# An antibody Fv against the corrinoid protein MtmC2

This site on monomethylamine corrinoid protein 2 (MtmC2) of Methanosarcina mazei posed a mixed chemical problem. A binder had to cover exposed leucine, proline and methionine side chains while accommodating nearby basic residues and an acidic loop. All structures and outcomes here were computed predictions, not laboratory measurements.

Target sequence: MTNTEIFNKLTNAIVTQDIAGCAKLTQEALDAGISPLDIITKGLSPGMKIIGDKFEAAEIFLPQIMMSGKAMSSAMEILTPELEKTKVEGEEGTGLAITFVAEGDIHDIGHRLVTTMLGANGFDILDLGVDVLNETVIEEAAKRKGQKIILVGSALMTTSMLGQKDLMDRLREENLRDSVKCMFGGAPVSDKWIDEIGADATAENAAEAAKVALNVMK

Starting Fv: VH: QVQLVESGGGVVQPGRSLRLSCAASGFTFSRYAMHWVRQAPGKGLEWVAVISFHGDYKYSVDSVKGRFTISRDNSKNTLFLQMNSLRAEDTAVYYCARYSFYSGAFDVWGQGTTVTVSS VL: QSVLTQPPSVSAAPGQKVTISCSGSSSNIGKNYVYWYQQLPGTAPKLLIYDNNKRPSGIPDRFSGSKSGTSTTLGITGLQTGDEADYYCGAWDSSLSAWVFGGGTKLTVL

Co-folded model of the target and the binder:
């Protein structure tokens, strides 16, 4: 089986919610000598993009995107240890992404997509989960002062703009603003709002978020 | 302790309505997708509906679509199922269930509430 | 009729081993992870096995799960009278876009 055939099968397994098949194909790809990063970027992530686009177009609904997310998560359970074995010391790190959901329903699924895409693009991940208080974000950033950090609030598609401002104000009050980069997304979030609160960037979807985060961390 | 407690079941005639409630305690309710699963007498379990964390997205199986509406009130830690136009085949024990994304399974269930639809 | 097929009952003596089978199709068990639930008399269903063979915290290792093709098996060793319950298999079905379950197996410990 060619690498292209393996990547196409991985993509299809995500799109069709073939959870056991996705895990099996991931292991087969590793056994064939395909790098974990190539498996993610060429096989799995394109599948998550397709499923996300279908969800936005109302071609699929809540159960299907939930189960495509499970397929991705199952593959990442296999790949994460392998990425840790192959991570090369001395390579300039992309940084740590601290991901969190302040509020929003679909955002746990979107949060996982954003988190996965950031990891796929070389970020180390600290996933704080859902219903995360600004205090918790600040505490985790303070613990890691001196590290290359980006804060990624994926719940911003439905989140109160006041909470984003409060987080930025508290980062400045704690003398942490210059220690981190901050990215927020969501339908109400504009470039004007990002400038107003003094954050670094915004993104409209999970794939864009990873690209924007890479650019911000340069 | 993590707990789900259903209520609102009863005996009703075909065509009538019932509203089921499920009170959640011992966990952060707003962090979980919630489901209804039913079990007709002498039959297996049947998945009925799912609702996202804050209620923005919902889905129901075809057999109840248009008749049943799942909803939630996170300020009261309560899940609901509004059942309209009830039919004899809706007779079942109704369970609320918490879905764990990481296990991909229903990891917490209530004791169930019984709905009987008969003349 | 349940989408997944289980025997209606099984029995064994205390201390013995029992297995409970569950058959599905390529669109559910064949493609997807399987789950097992225990429902003790008068109690809520309880998750025993997830992702084919994994146990939640608190489930003893005498409960085991396996999957082959379109079938799954729950194994119980060292049977105890407290194991008397109904047992259900479950899986996601990609064709139906639904979570599907078996009809249940009543375990009697004689």
């Amino acid at each position: 089986m060619t690498n292209t055939e393996i990547f196409n099968k991985l993509t299809n397994a995500i799109v069709t919610q073939d959870i056991a098949g996705c895990a099996k194909l991931t292991q087969e790809a590793l056994d064939a000598g395909i790098s974990p990063l190539d498996i993610i970027t060429k096989g799995l992530s394109p599948g998550m993009k397709i499923i996300g686009d279908k969800f936005e177009a109302a071609e699929i609904f809540l159960p299907q995107i939930m189960m495509s997310g499970k397929a991705m998560s199952s593959a990442m359970e296999i790949l994460t240890p392998e990425l840790e074995k192959t991570k090369v010391e001395g390579e300039e790190g992309t940084g740590l992404a601290i991901t969190f959901v302040a509020e929003g329903d679909i955002h746990d699924i979107g949060h996982r997509l954003v988190t996965t895409m950031l990891g796929a693009n070389g970020f180390d991940i600290l996933d704080l989960g859902v219903d995360v208080l600004n205090e918790t974000v600040i505490e985790e950033a303070a613990k890691r002062k001196g590290q290359k950090i980006i804060l990624v609030g994926s719940a911003l598609m439905t989140t109160s703009m006041l909470g984003q401002k409060d987080l930025m104000d508290r980062l400045r009050e704690e003398n942490l603003r210059d220690s981190v980069k901050c990215m927020f997304g969501g339908a109400p979030v504009s470039d004007k709002w990002i400038d107003e609160i003094g954050a670094d960037a915004t993104a409209e979807n999970a794939a864009e978020a990873a690209k924007v985060a890479l650019n911000v961390m340069k | 302790q993590v707990q789900l407690v259903e209520s609102g079941g009863g005996v009703v005639q075909p065509g009538r309505s019932l509203r089921l409630s499920c009170a959640a305690s011992g966990f952060t309710f707003s962090r979980y997708a919630m489901h209804w699963v039913r079990q007709a007498p002498g039959k297996g379990l049947e998945w009925v509906a799912v609702i996202s964390f804050h209620g923005d997205y919902k889905y129901s199986v075809d057999s109840v679509k248009g008749r049943f509406t799942i909803s939630r009130d996170n300020s009261k830690n309560t899940l609901f199922l509004q059942m309209n136009s009830l039919r004899a085949e809706d007779t079942a024990v109704y369970y609320c269930a918490r879905y764990s994304f990481y296990s991909g399974a229903f990891d917490v269930w209530g004791q169930g509430t019984t709905v009987t639809v008969s003349s | 009729q349940s989408v997944l097929t289980q025997p209606p009952s099984v029995s064994a003596a205390p201390g013995q081993k029992v297995t409970i089978s569950c058959s599905g199709s390529s669109s559910n068990i064949g493609k997807n992870y399987v789950y097992w639930y225990q429902q003790l008399p008068g109690t809520a269903p309880k998750l025993l096995i997830y992702d084919n063979n994994k146990r939640p915290s608190g489930i003893p290792d005498r409960f085991s799960g396996s999957k082959s093709g379109t079938s799954t098996t729950l194994g119980i060793t060292g049977l105890q009278t407290g194991d008397e319950a109904d047992y259900y298999c479950g899986a996601w079905d990609s064709s139906l876009s639904a979570w599907v379950f078996g009809g249940g197996t009543k375990l009697t410990v004689l």

Numbering is sequential along each chain. Binder residues are marked VH or VL, and unmarked ones belong to the target. Each candidate was made from the template, the best design up to that point.

## The acidic loop and K70

Candidate 1 changed H to Y at VH position 54 and D to Q at VL position 51. The histidine had hydrogen-bonded to G104 and D105, and the aspartate had formed a salt bridge with K70. Predicted binding was greatly reduced. No reliable pose emerged, so the lost charge pair and the larger ring were both only possible causes.

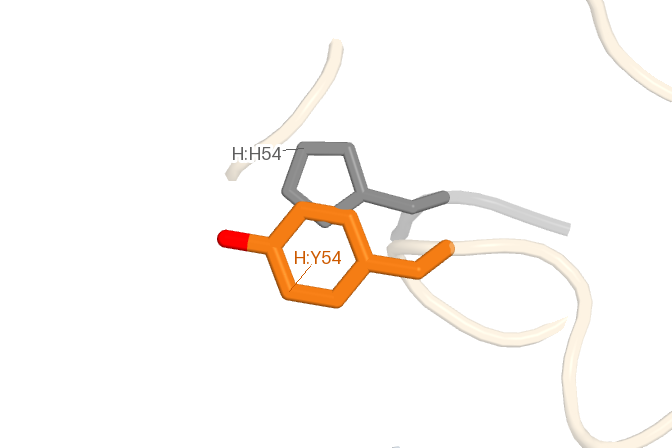
H to Y at VH position 54, with the old binder laid onto the new pose, the old side chain gray and the new orange; target residues, blue in other close-ups, were too distant to draw. In every panel, a dashed line is a polar contact in that particular model; the text goes by what most predictions agree on, which may be fewer bonds.

## CDR-H3 beside K70 and R112

Candidate 2 changed S to D at VH position 100 and F to L at VH position 101. The serine had no steady partner, while the phenylalanine had rested against G69, K70, S73 and R112. The pair ranked higher and became the template. VH D100 made no stable contact and VH L101 only grazed K70 and R112, so the contacts did not explain the gain.

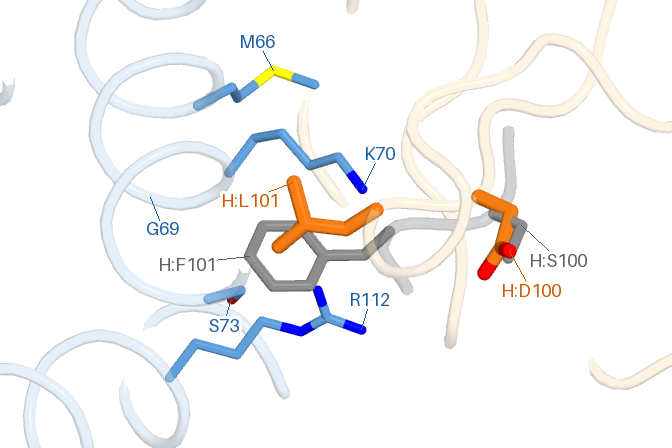
S to D at VH position 100 and F to L at VH position 101, with M66, K70, S73 and R112.

Candidate 3 made three VH mutations: D to T at position 100, L to W at 101 and Y to D at 102. Beyond the leucine's light contacts, this stretch had held K70 through the tyrosine's backbone. Predicted binding was essentially unchanged, and the template stayed. VH W101 lay against M66, I106, D108 and R112, while VH D102 kept the backbone hydrogen bond and added a salt bridge to R112. The cost of desolvating charged groups may have offset these additions.

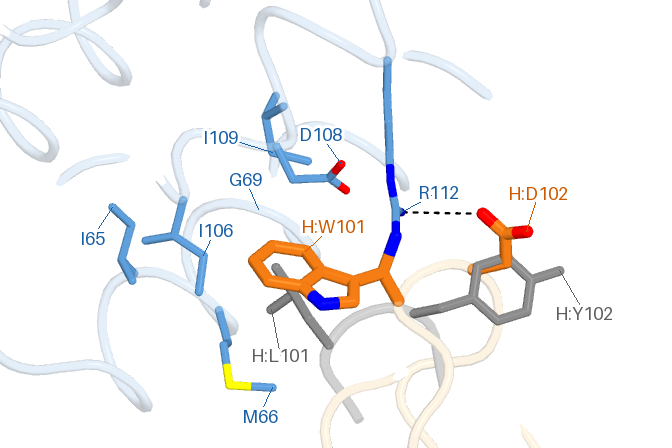
L to W at VH position 101 and Y to D at VH position 102, with M66, I106, D108 and R112.

Candidate 4 changed D to Y at VH position 100, which had lacked a partner, and L to H at VH position 101, which had brushed K70 and R112. The calculation strongly disfavored it. Without a dependable pose, neither mutation could be singled out.

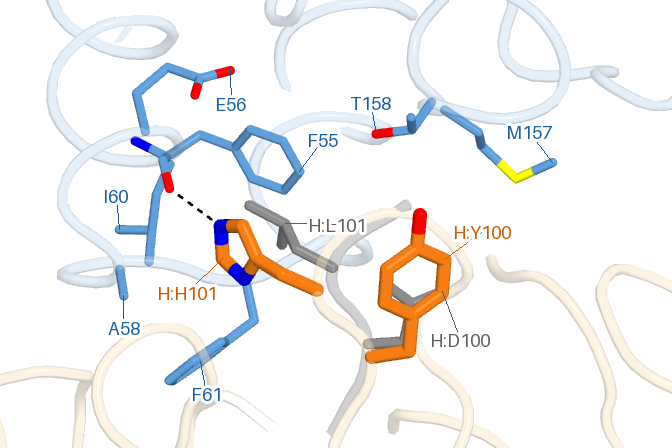
D to Y at VH position 100 and L to H at VH position 101, with the old binder laid onto the new pose near F55, F61 and M157.

## Around L62 and M66

Candidate 5 made four VH mutations: A to V at position 33, I to V at 51, S to I at 52 and L to W at 101. The serine had packed against L62, while the alanine had skimmed M66, the isoleucine L62, and the leucine K70 and R112. It ranked far lower and could not be placed with confidence. Crowding by new β-branched side chains was one possible cause.

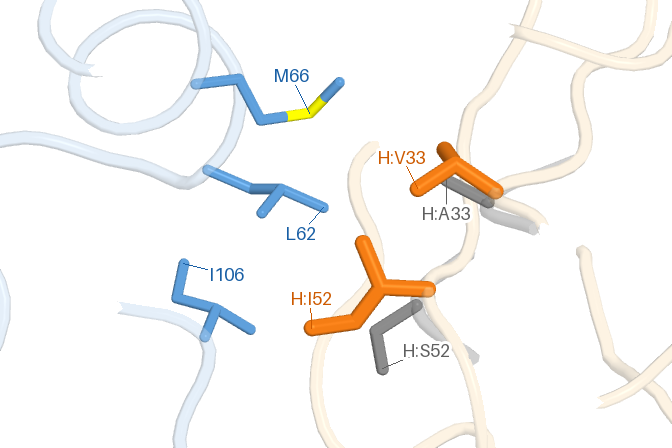
S to I at VH position 52 and A to V at VH position 33, with the old binder laid onto the new pose near L62, M66 and I106.

Candidate 6 changed A to V at position 33, D to S at 56, D to Y at 100 and L to D at 101 in VH, plus G to Q at VL position 90. Only the alanine and leucine had reached the target, lightly touching M66 and the K70 and R112 pair respectively. Predicted binding was improved, and all five mutations were carried forward. VH V33 packed against M66, the VH S56 backbone hydrogen-bonded to D105, and VH D101 bonded to H107 despite lying near the acidic D108. VH Y100 and VL Q90 found no partner, and VH W47 lost P63. Better coverage of the methionine may have helped, but no mutation was isolated.

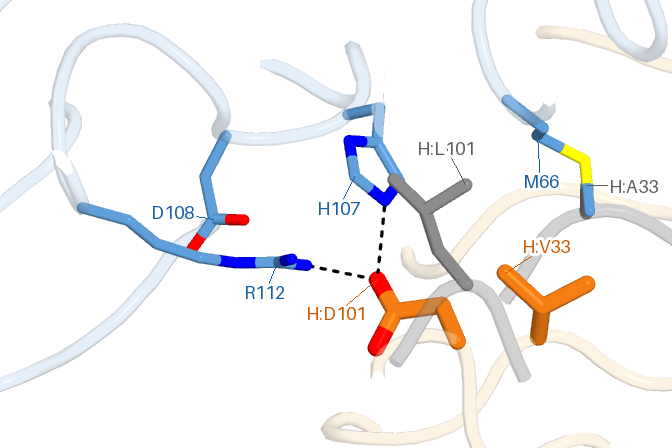
L to D at VH position 101 and A to V at VH position 33, with M66, H107, D108 and R112.

Candidate 7 changed V to F at position 50, S to H at 52 and F to G at 53, all in VH. The valine had covered L62 and M66, the serine had touched L62 and hydrogen-bonded to D105, and the phenylalanine's backbone had also bonded to D105. This design was expected to be a much weaker binder, and it gave no trustworthy pose. The new rings may have fitted poorly against L62, or glycine may have loosened the loop.

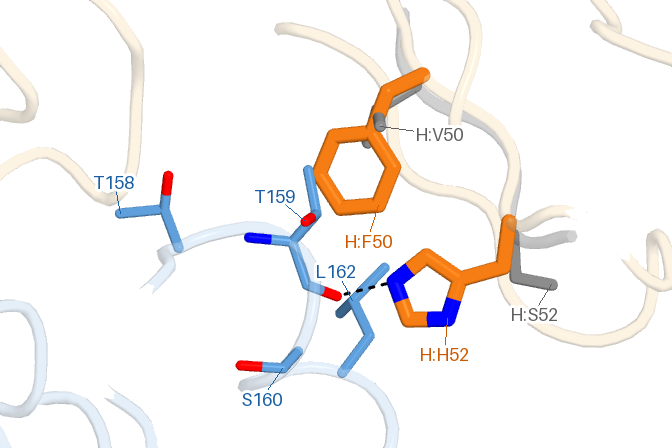
V to F at VH position 50 and S to H at VH position 52, with the old binder laid onto the new pose near T158, T159, S160 and L162.

## K70 and the rim of the site

Candidate 8 carried a single mutation, G to A at VH position 104, where the glycine had made no lasting contact. It ranked about level with the template and was not kept. The alanine met K70 and the pose shifted, bringing VH F53 and VH H54 to D131. The methyl group was apparently tolerated but added little.

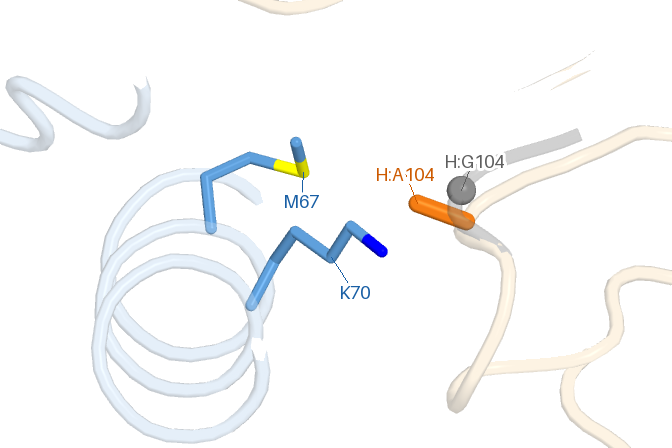
G to A at VH position 104, with M67 and K70.

Candidate 9 combined G to A at VH position 104 with R to S at VH position 31 and S to D at VH position 56. Of the old residues, only VH S56 had a steady partner, D105. Again, predicted binding was about unchanged and the template stood. VH A104 rested on K70, while VH S31 grazed V130 and VH D56 grazed the target's G104, contacts probably too slight to matter.

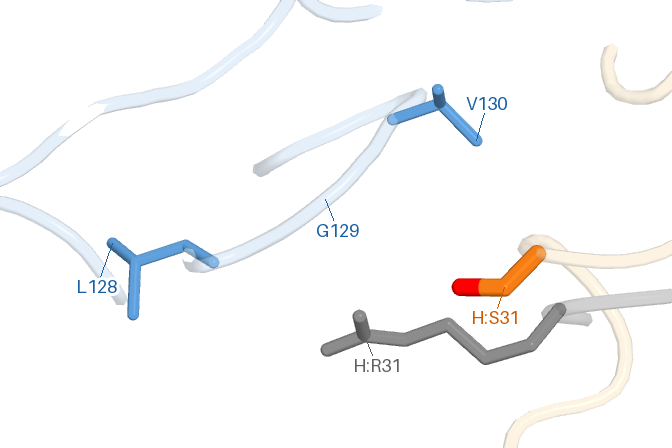
R to S at VH position 31, with L128, G129 and V130.

Candidate 10 changed Y to I at VH position 59, Y to Q at VH position 102, K to V at VL position 31 and D to Q at VL position 51. VH Y59 had covered F61 and P63, and VH Y102 had engaged K70 and R112. VL K31 had touched D18 and bonded to the backbone of I19 and A20, while VL D51 had paired with K70. The set was predicted to impair binding severely. The Fv adopted a different pose, with VH I59 off the target, VH Q102 at M157 and T159, VL V31 at M67 and K70, and VL Q51 at I106. Removing several anchors together probably undid the original arrangement.

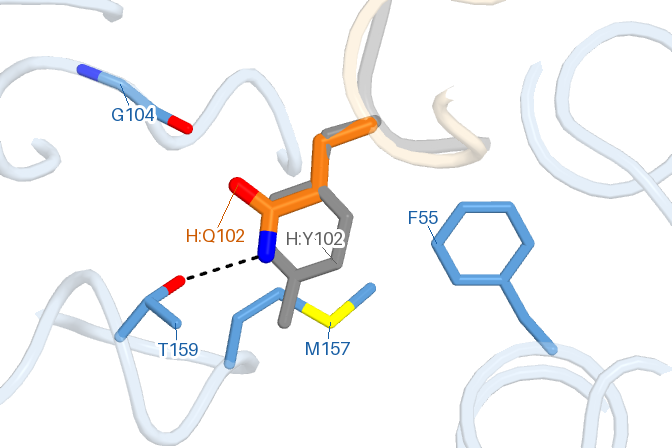
Y to Q at VH position 102, with the old binder laid onto the new pose near the target's F55, G104, M157 and T159.

Candidate 11 changed only R to S at VH position 31, previously without a partner, and S to D at VH position 56, whose backbone had bonded to D105. The calculation had no clear preference, so the template remained. VH S31 made no steady contact, and VH D56 kept the bond despite the neighboring like charge, plausibly because a backbone bond needs no particular side chain.

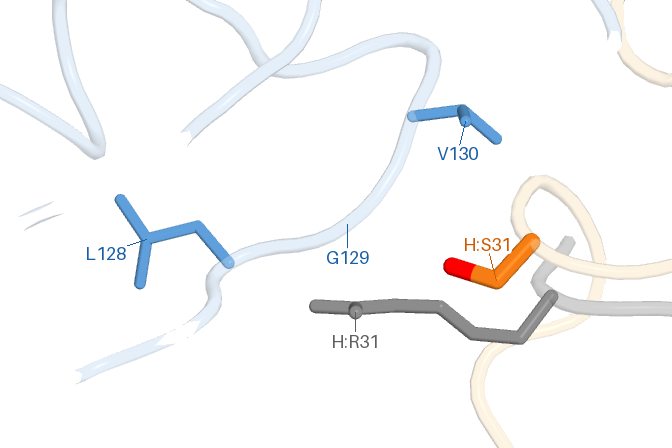
R to S at VH position 31, shown beside L128, G129 and V130.

## CDR-L3 and CDR-H2

Candidate 12 changed R to S at position 31, S to D at 56 and G to A at 104 in VH, with A to S at position 91 and W to Y at 92 in VL. The tryptophan had lain on P63 and M67, VH S56 had bonded to D105, and the others had lacked steady contacts. It was favored by the calculation and became the template. VL Y92 covered the same two residues, VL S91 and VH D56 had no stable partner, and VH S31 grazed V130. VH A104 met K70, and VH H54 gained E103. Since the VH mutations alone had been neutral in candidate 9, the VL pair probably made the difference, though its contacts did not show how.

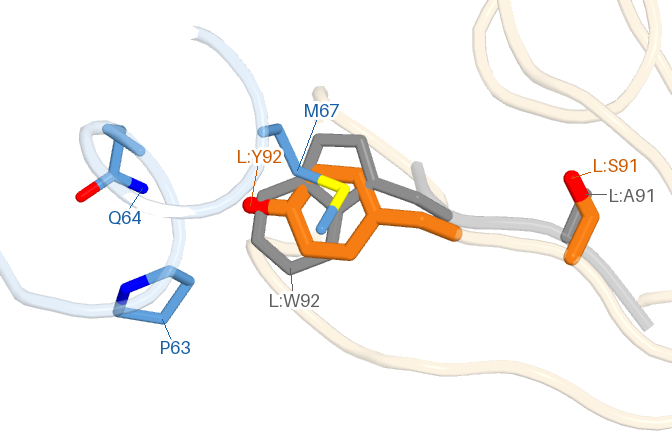
W to Y at VL position 92 and A to S at VL position 91, with P63, Q64 and M67.

Candidate 13 changed F to Y at VH position 53, S to A at VL position 91 and Y to W at VL position 92. The phenylalanine had touched D105, I106 and V130, the tyrosine P63 and M67, and the serine nothing consistently. Predicted binding was reduced. VL contacts held, but VH Y53 lay along I106 to I109 and hydrogen-bonded to H107. VH H54 traded E103 and D131 for I106, and VH V33 lost M66. Either this rearrangement or the VL reversions could have been responsible.

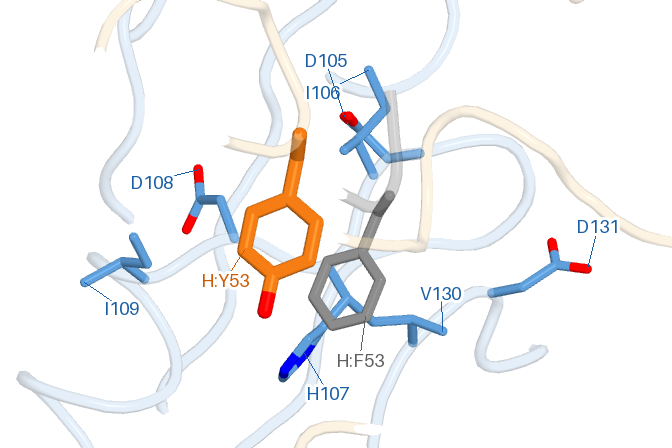
F to Y at VH position 53, with D105, I106, H107, D108, I109 and V130.

Candidate 14 changed S to M at VH position 52, where the serine had sat against L62. It ranked about the same and was not adopted. The methionine reached L62, M66 and I106, but VH V33 lost M66 and VH V50 lost L62. The flexible chain seemed merely to take over its neighbors' packing.

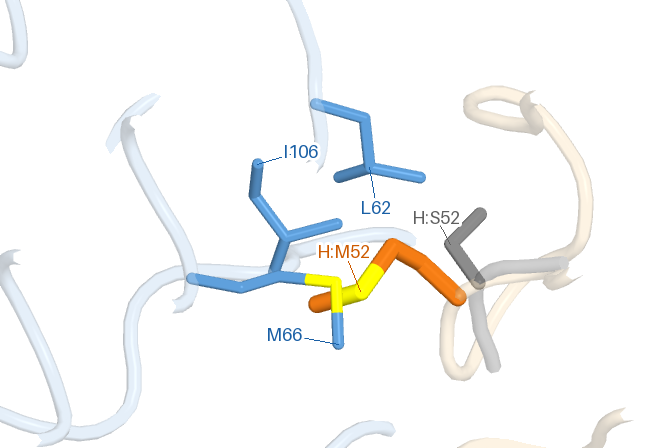
S to M at VH position 52, with L62, M66 and I106.

## The whole interface

Candidate 12 was the best design overall and ranked far higher than the start, with a moderately confident predicted interface. Its differences from the start were S31, V33, Y100, D101 and A104 in VH, and Q90, S91 and Y92 in VL.

Final Fv: VH: QVQLVESGGGVVQPGRSLRLSCAASGFTFSSYVMHWVRQAPGKGLEWVAVISFHGDYKYSVDSVKGRFTISRDNSKNTLFLQMNSLRAEDTAVYYCARYYDYSAAFDVWGQGTTVTVSS VL: QSVLTQPPSVSAAPGQKVTISCSGSSSNIGKNYVYWYQQLPGTAPKLLIYDNNKRPSGIPDRFSGSKSGTSTTLGITGLQTGDEADYYCQSYDSSLSAWVFGGGTKLTVL

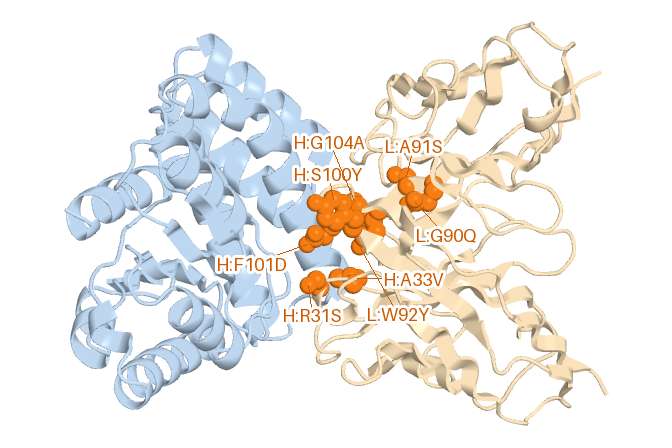
The final complex, with the target pale blue, the binder pale orange and side chains that differ from the start as orange spheres.

The predictions favored nonpolar cover over F61, L62, P63, M66 and M67. This came from compact valines at VH positions 33 and 50, with aromatic rings at VH positions 57, 59 and 99 and VL positions 92 and 99. In CDR-L3, the pairing of VL S91 with VL Y92 appeared preferable. Around this center, the favored design set VH F53 and VH H54 against the acidic loops, matched the VL K31 backbone to I19 and A20, and paired VL D51 with K70 and VL K54 with E77.

VH positions 31, 56 and 104 tolerated the alternatives tried, and extra contacts from VH M52 or VH W101 brought no predicted gain. The calculation disfavored designs that removed the VL D51 charge, put a β-branched residue or ring at VH position 52, or replaced VH F53, although each of those mutations was tested only alongside others.